# Side-chain requirements for a minibinder to a phage tail terminator protein

A methionine, the only sulfur-bearing residue of the binding site, lies among leucines and valines on the β-strands of a phage tail terminator protein from Alteromonadales. This protein is the target, and the designed binder is a helical minibinder of 73 residues. All structures and binding effects described here are computed rather than measured.

Target sequence: MNYLALGELLISRLTDITEFIDVLSGEQLSKVTEENLSTPAAHVVYLGDAIDKTAQGGVISKIKQRWMVVIAVQTFDSRDAQQEAGELMGKVFEQLQGWKPAPEFTNLHRESAGTPPLYKNGYGYFPLLFTTHMTIKGKRT

Starting binder sequence: DEEEEDEKLGSRALFKLLILALAVSLGPDESFYEREMSEIEDIKKKITNPKLRRKIDEETSEVEAAYDRLSNQ

Backbone model:
């Protein structure tokens, strides 16, 4: 079982949104430069997990994973950037909310984070938070 | 060449800091934060250009301040 398999599944799913020039993983961050950032783009970032509960003396764990999708757009005019990002956010929500990525993951849920966009060096970055659950069973021995 | 390597490393570190800033604002997670900061430090140590290292230090300090503020609420 690949514990982080959702990363590649998210990239594949988001690639169906043809408006994105690039959909990148955290592994591909080293290929991003300020000169070569192609927008609009999506970045898929694993943020970690939490153990919701355990059973059978800790043999069984129910785990929540947190995944961030960052929409990056160019900001020649902040009003145009917000409109472009808003349309892309809608498309991302349509592709990801309620989506069951594989048998080992539950449907994705969007979490409200109240996080404003970040504007830096001519780009706007719009973070989105999604969660999923999975069950892990240890072998005991 | 050395200048091209510094630019790649600098871009990687600065983008990781930007992503970390966004992640912290969505809800600080100590283990993710510490891992990312350690990786950023490792990248910075390979950079030879002192101006670029200073820029990374400045951005790192801003993220640290945000993390401290948000994790103490």
């Amino acid at each position: 079982m690949n514990y982080l398999a959702l990363g590649e599944l998210l990239i594949s799913r988001l690639t169906d949104i043809t408006e994105f020039i690039d959909v990148l993983s955290g592994e591909q961050l080293s290929k991003v430069t300020e000169e070569n950032l192609s927008t609009p783009a999506a970045h898929v970032v694993y943020l970690g997990d939490a153990i919701d509960k355990t059973a059978q003396g800790g043999v069984i764990s129910k785990i929540k994973q947190r995944w961030m999708v960052v929409i990056a757009v160019q900001t020649f005019d902040s009003r145009d950037a917000q409109q472009e990002a808003g349309e892309l956010m809608g498309k991302v929500f349509e592709q990801l909310q309620g989506w069951k990525p594989a048998p080992e993951f539950t449907n994705l849920h969007r979490e409200s984070a109240g996080t404003p966009p970040l504007y830096k060096n001519g780009y706007g970055y719009f973070p989105l938070l999604f969660t999923t659950h999975m069950t892990i069973k240890g072998k005991r021995t | 060449d050395e200048e091209e390597e510094d630019e790649k490393l600098g871009s990687r570190a600065l983008f990781k800091l930007l992503i970390l800033a966004l992640a912290v604002s969505l809800g600080p997670d100590e283990s993710f934060y510490e891992r990312e900061m350690s990786e950023i430090e490792d990248i910075k140590k390979k950079i030879t250009n002192p101006k670029l290292r200073r820029k990374i230090d400045e951005e790192t300090s801003e993220v640290e301040a945000a993390y401290d503020r948000l994790s103490n609420q």

The binder's first helix initially runs from target Ser30 and His43, across Met68, to Thr115. Each variant is made from, and compared with, the incumbent, the best design so far, beginning with the starting sequence. Changes are always in the binder, and the residues named as their contacts always belong to the target.

## 1. Leu18→Trp + Ser25→Glu + Leu26→Ala

Binder Leu18 rests on target Leu118, Lys120 and Tyr125, and Ser25 forms a backbone hydrogen bond with Thr115. Leu26 covers Met68, Ala113, Thr115 and Leu129 and makes a backbone hydrogen bond with Arg66. Against the incumbent, this variant loses on predicted affinity. Trp18 gives up Tyr125, while Glu25 and Ala26 only graze the target. Lost packing and hydrogen bonds probably contribute, though no change is isolated.

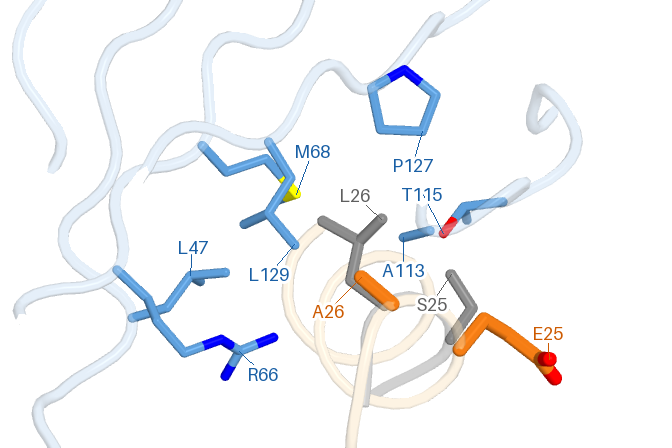
Leu26→Ala and Ser25→Glu near target Arg66, Met68, Thr115 and Leu129, with old side chains gray, new ones orange and target residues blue. Here and below, any dashes link polar atoms that lie close in one sampled model; some don't hold up in repeat predictions, and the text doesn't count them.

## 2. Ser11→Asn + Leu18→Glu + Ala23→Pro

Beyond the packing of Leu18, Ser11 brushes target Thr33 and Glu34, and Ala23 brushes Leu47 and Met68. The combination likely loses heavily on binding, and the binder cannot be placed reliably. A charge against Leu118 and a proline within the helix are both plausible causes.

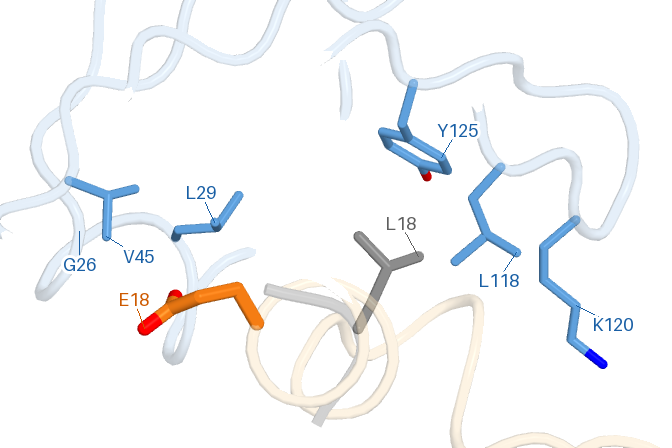
Leu18→Glu beside target Leu118, Lys120 and Tyr125.

## 3. Arg12→Leu + Leu18→Met + Ala23→Ile

Arg12 lies against target Ser30, while Leu18 and Ala23 retain their starting contacts. For these changes, the model expects binding to fall sharply. With no dependable complex, contacts cannot explain the result, although branched isoleucine may be too large for position 23.

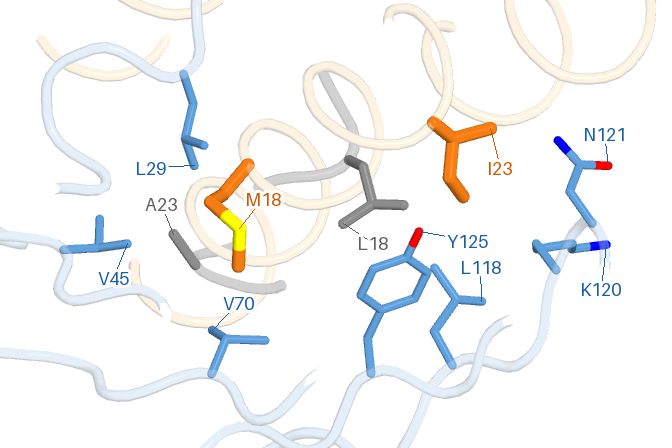
Leu18→Met and Ala23→Ile with target Val45, Val70, Leu118 and Tyr125.

## 4. Gly10→Leu + Leu26→Ile + Gly27→Val

Gly10 has no lasting target contact, Leu26 sits over Met68 and Leu129, and Gly27, in the following loop, skims Arg66. The variant roughly ties with the incumbent on predicted affinity. Ile26 adds Leu47 to its packing, but the backbone hydrogen bonds of positions 25 and 26 disappear, so gain and loss may cancel. Leu10 and Val27 add no firm contact.

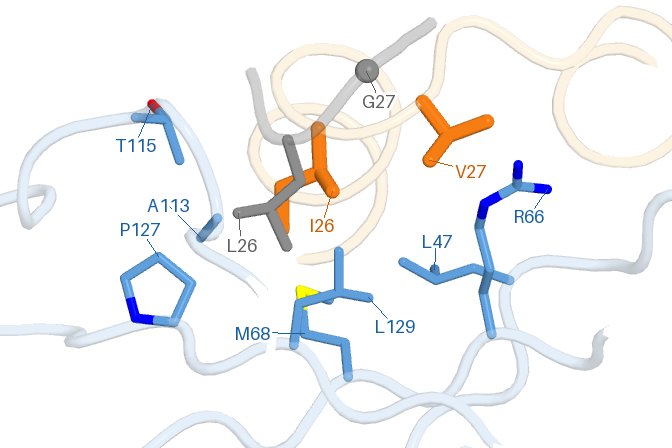
Leu26→Ile and Gly27→Val near target Leu47, Arg66, Met68 and Leu129.

## 5. Leu26→Ile

This change alone replaces the leucine that spans target Met68, Ala113, Thr115 and Leu129. It likely ties on binding. Ile26 keeps only Met68 and Leu129, and the same backbone hydrogen bonds are lost. Hydrophobic cover of those residues apparently suffices in this background.

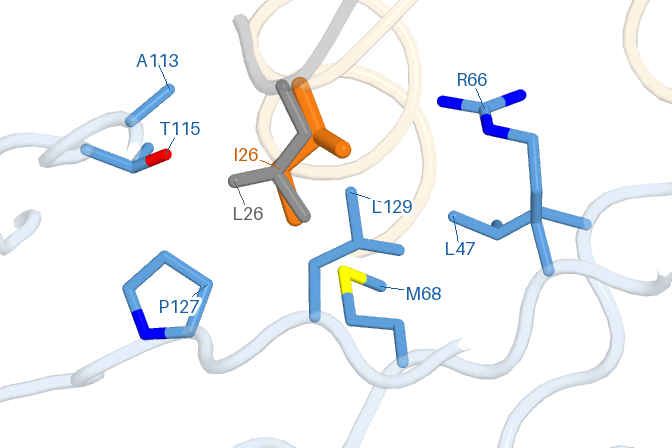
Leu26→Ile among target Met68, Ala113, Thr115 and Leu129.

## 6. Leu26→Trp

The same leucine, with its backbone hydrogen bond to target Arg66, becomes a large aromatic residue. The model expects binding to fall. Trp26 keeps that bond and extends to Leu47, Pro127 and Leu128, and Ser25 gains a hydrogen bond to Thr115. However, binder Leu18 leaves Lys120, and binder Asp29 approaches the like-charged target Asp49. The bulky ring may therefore disturb the wider fit.

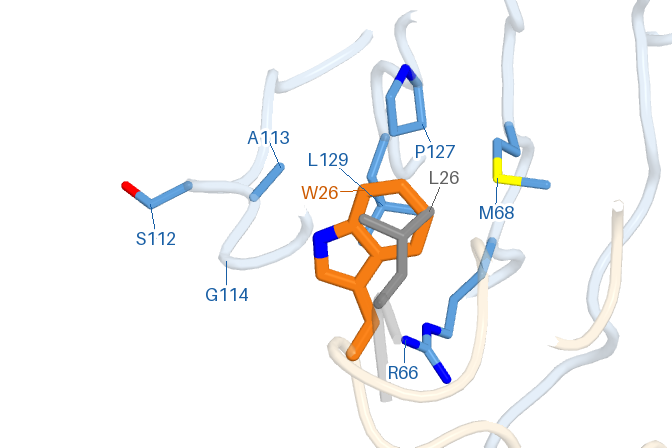
Leu26→Trp beside target Arg66, Met68, Pro127 and Leu129.

## 7. Phe15→Gln + Leu22→Tyr + Ser25→Asn

Phe15 contacts target Leu29, Val32 and His43; Leu22 sits among Met68, Val70, Leu118 and Pro127; and Ser25 meets Thr115. Against the incumbent, the variant loses badly on predicted affinity, with no credible binding geometry. Removing one ring and crowding the leucine's site with another could each be responsible.

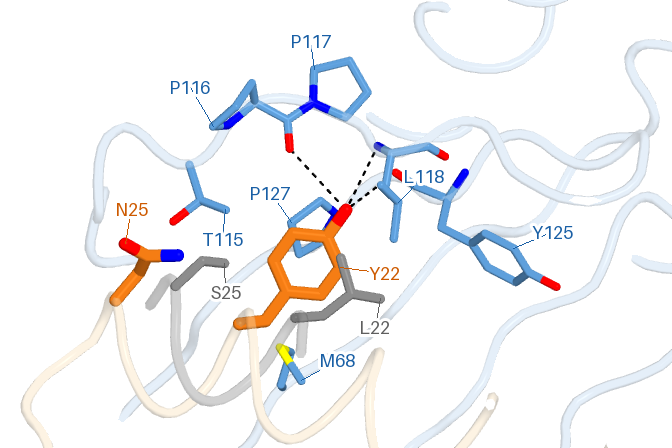
Leu22→Tyr and Ser25→Asn near target Met68, Thr115, Leu118 and Pro127.

## 8. Phe15→Tyr + Gly27→Val + Glu41→Lys

Phe15 lies on target Leu29, Val32 and His43, Gly27 skims Arg66, and Glu41 has no persistent partner. Together the changes likely win on binding, and all enter the incumbent. Tyr15 hydrogen-bonds to His43 and packs against Val32, Glu34 and Tyr125, while Val27 now reaches Leu47, Arg66 and Leu129. Lys41 stays off the interface. A hydroxyl suited to a partly polar site and extra packing from the loop could both help, but their shares are unknown.

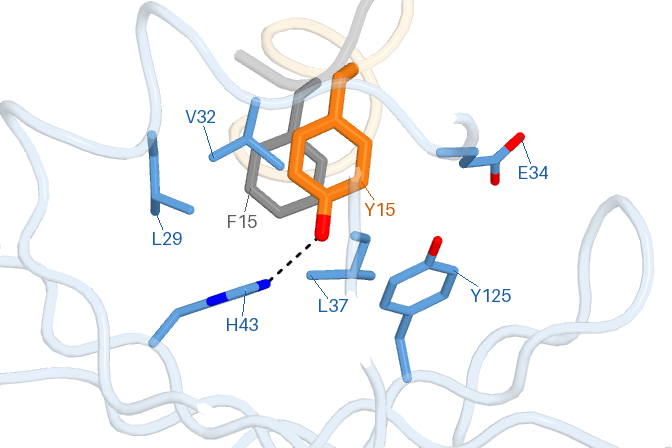
Phe15→Tyr among target Val32, Glu34, His43 and Tyr125.

## 9. Ile19→Phe

In the new incumbent, Ile19 touches target Leu29. For phenylalanine here, binding is expected to fall. The ring adds His43, Val45, Val70 and Tyr125, but binder Val27 loses Leu47 and binder Phe32 loses Val45. Local bulk again seems to cost packing elsewhere.

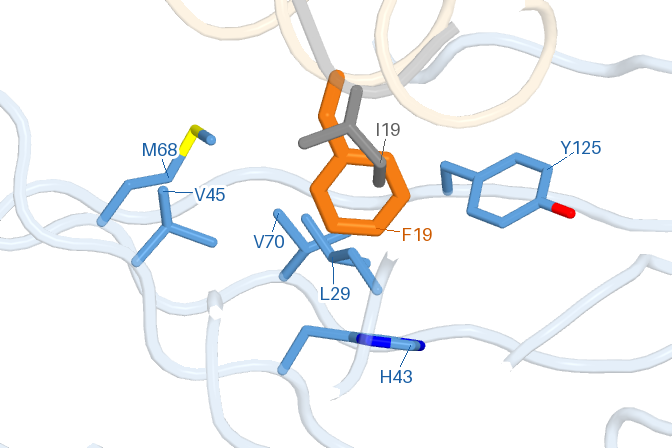
Ile19→Phe with target Leu29, His43, Val45, Val70 and Tyr125.

## 10. Leu26→Ile

Leu26 now contacts target Met68, Thr115, Pro127 and Leu129. Against this incumbent, the isoleucine variant loses on predicted affinity. Ile26 trades Thr115 for Ala113, and Ser25 loses its backbone hydrogen bond to Thr115. That bond also vanishes in variant 5, a tie, so it cannot alone explain the difference; the effect appears to depend on the surrounding sequence.

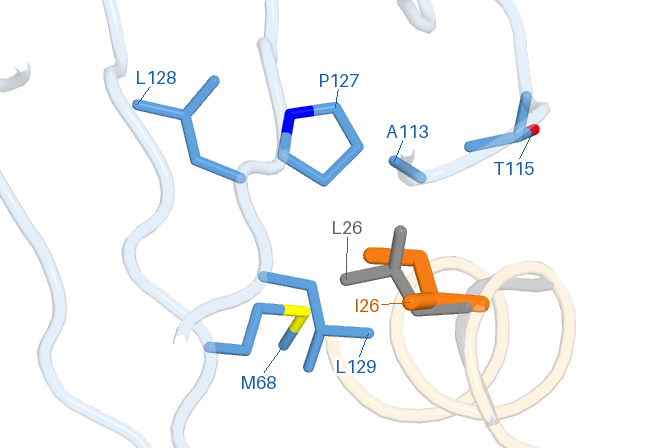
Leu26→Ile near target Met68, Ala113, Thr115 and Pro127.

## 11. Ala23→Gly

The methyl group of Ala23 now presses against target Leu47 and Met68. Its removal likely wins on binding, and glycine is carried forward. Gly23 scarcely meets either residue, but Ser25 gains a hydrogen bond to Thr115 and binder Asp29 settles against Leu47. Although glycine usually destabilizes helices, here it may let neighboring residues seat more closely. This fits the predicted losses with proline and isoleucine, though both come with other changes.

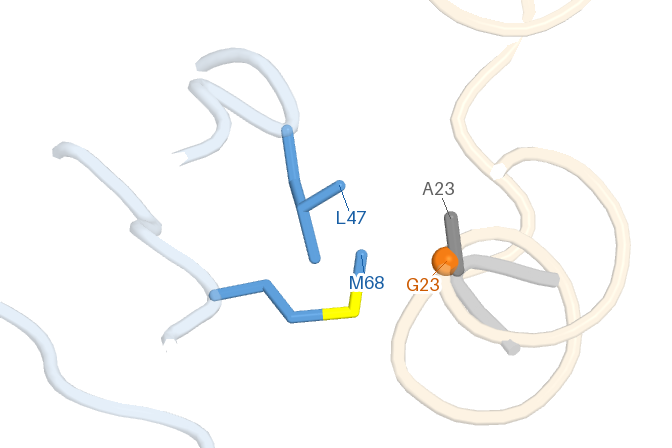
Ala23→Gly opposite target Leu47 and Met68.

## 12. Tyr15→Gly

Tyr15 contacts target Val32, Thr33, Glu34 and Tyr125 and hydrogen-bonds to His43. With glycine in its place, the model expects binding to fall steeply. Gly15 merely brushes Ser30, the binder shifts, and Ser11 and Ser25 lose Thr33 and Thr115, respectively. New contacts from Leu18, Ile19 and Leu22 do not compensate, suggesting that the ring anchors the whole helix.

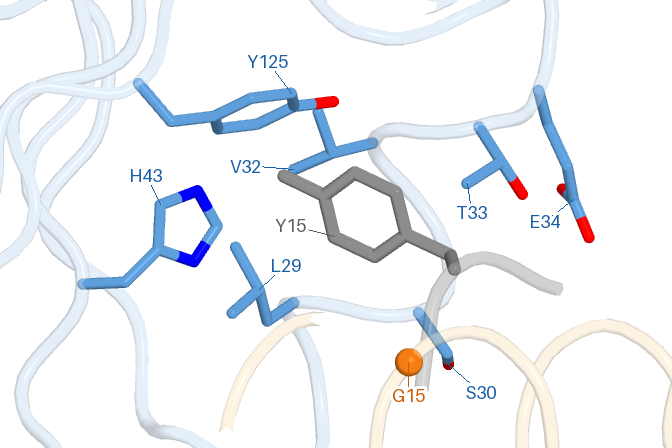
Tyr15→Gly near target Ser30, Val32, His43 and Tyr125.

## 13. Ser11→Lys + Leu20→Ile + Ala66→Leu

Ser11 touches target Thr33 and hydrogen-bonds to Glu35, whereas Leu20 and Ala66 have no regular target partners. The variant wins on predicted affinity and becomes the incumbent. Lys11 packs along Thr33 and Glu35 and forms a salt bridge with the latter, although Ile19 loses Leu29 and Ser25 loses its recently gained hydrogen bond. Charge pairing is the most direct explanation, but Ile20 and Leu66, still off the interface, could act through the binder's fold.

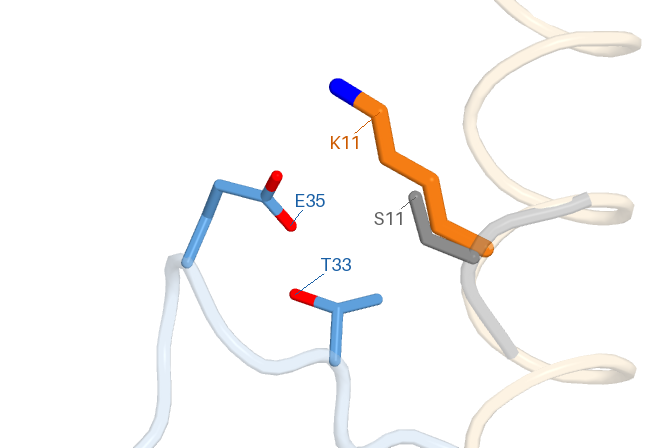
Ser11→Lys beside target Thr33 and Glu35.

## 14. Arg12→Gln + Leu22→Gln + Phe32→Trp

Arg12 rests on target Lys31; Leu22 on Met68, Val70, Leu118, Tyr125 and Pro127; and Phe32 on Val45 and Leu47. These changes likely lose on binding. Gln12 keeps Lys31 and adds Ser30, and Trp32 exchanges Val45 for a hydrogen bond to the Tyr46 backbone. Gln22 retains only Tyr125, making a polar amide in this hydrophobic hollow the leading suspect.

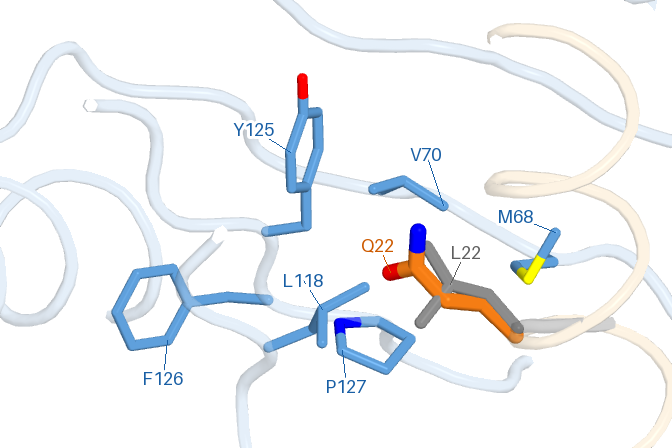
Leu22→Gln among target Met68, Val70, Leu118, Tyr125 and Pro127.

## 15. Lys11→His + Arg12→Glu + Phe32→Leu

Lys11 pairs with target Glu35, Arg12 touches Lys31, and Phe32 covers Val45 and Leu47. Here the model expects binding to fall substantially. His11 keeps Thr33 but loses the salt bridge, Glu12 moves to Ser30, and Leu32 hardly reaches Leu47. Binder Tyr15 also loses Glu34, Leu37 and Tyr125. Reduced positive charge near the target's glutamates and weaker packing probably combine.

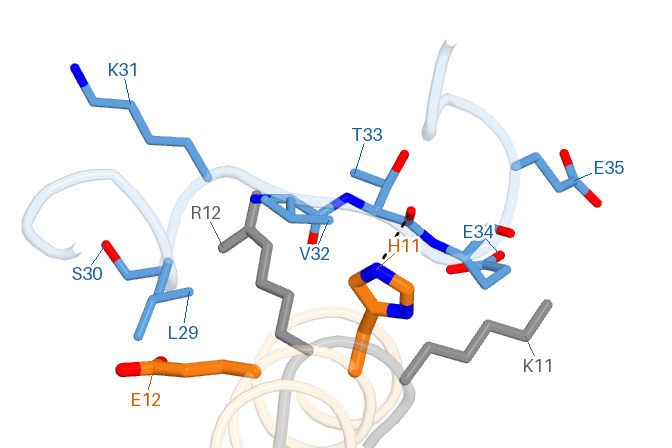
Lys11→His and Arg12→Glu near target Ser30, Lys31, Thr33 and Glu35.

## 16. Tyr15→Ala + Asp29→Glu + Phe32→Tyr

Tyr15 hydrogen-bonds to target His43 amid Val32, Glu34, Leu37 and Tyr125. Asp29 lightly touches Leu47, Gly48 and Asp49, and Phe32 lies on Val45 and Leu47. Against the incumbent, the variant loses heavily on predicted affinity. Glu29 gains a salt bridge to Arg66, but Ala15 reaches only Ser30, Tyr32 keeps only Leu47, and Lys11 detaches from Thr33 and Glu35. Given variant 12, the missing ring at position 15 is the probable main cause.

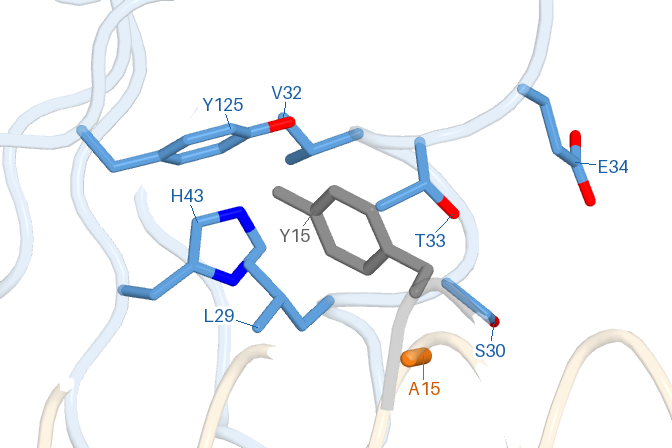
Tyr15→Ala near target Ser30, Val32, His43 and Tyr125.

## The resulting design and what the target favors

The best design overall is variant 13, which carries Ser11→Lys + Phe15→Tyr + Leu20→Ile + Ala23→Gly + Gly27→Val + Glu41→Lys + Ala66→Leu. It is predicted to bind far better than the starting design, with a confidently modelled interface.

Final binder sequence: DEEEEDEKLGKRALYKLLIIALGVSLVPDESFYEREMSEIKDIKKKITNPKLRRKIDEETSEVEALYDRLSNQ

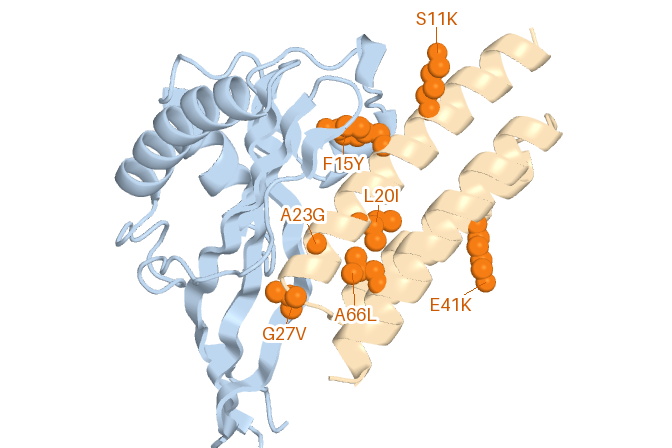
The final complex, with the target pale blue, the binder pale orange and side chains that differ from the start as orange spheres.

The predictions favor an aromatic anchor at binder position 15, preferably a tyrosine that hydrogen-bonds to target His43. They favor leucines at positions 18, 22 and 26 over the hydrophobic surface formed by Met68, Val70, Leu118, Tyr125, Pro127 and Leu129, with glycine at 23 leaving room beside Leu47 and Met68. Binder Val27 and Phe32 extend this packing across Leu47. Around it, binder Lys11 and Glu59 pair with target Glu35 and Lys120, Arg12 rests on Lys31, and Ser25 makes a backbone hydrogen bond with Thr115. Most of these preferences rest on combined changes or modelled contacts alone.

Single changes argue against removing the side chain at 15, placing large rings at 19 or 26, and using isoleucine at 26 in the improved background. More tentatively, the predictions disfavor polar residues at 18 and 22, bulk or proline at 23, and loss of positive charge at 11 and 12. Added contacts appear useful only when the rest of the binder stays seated.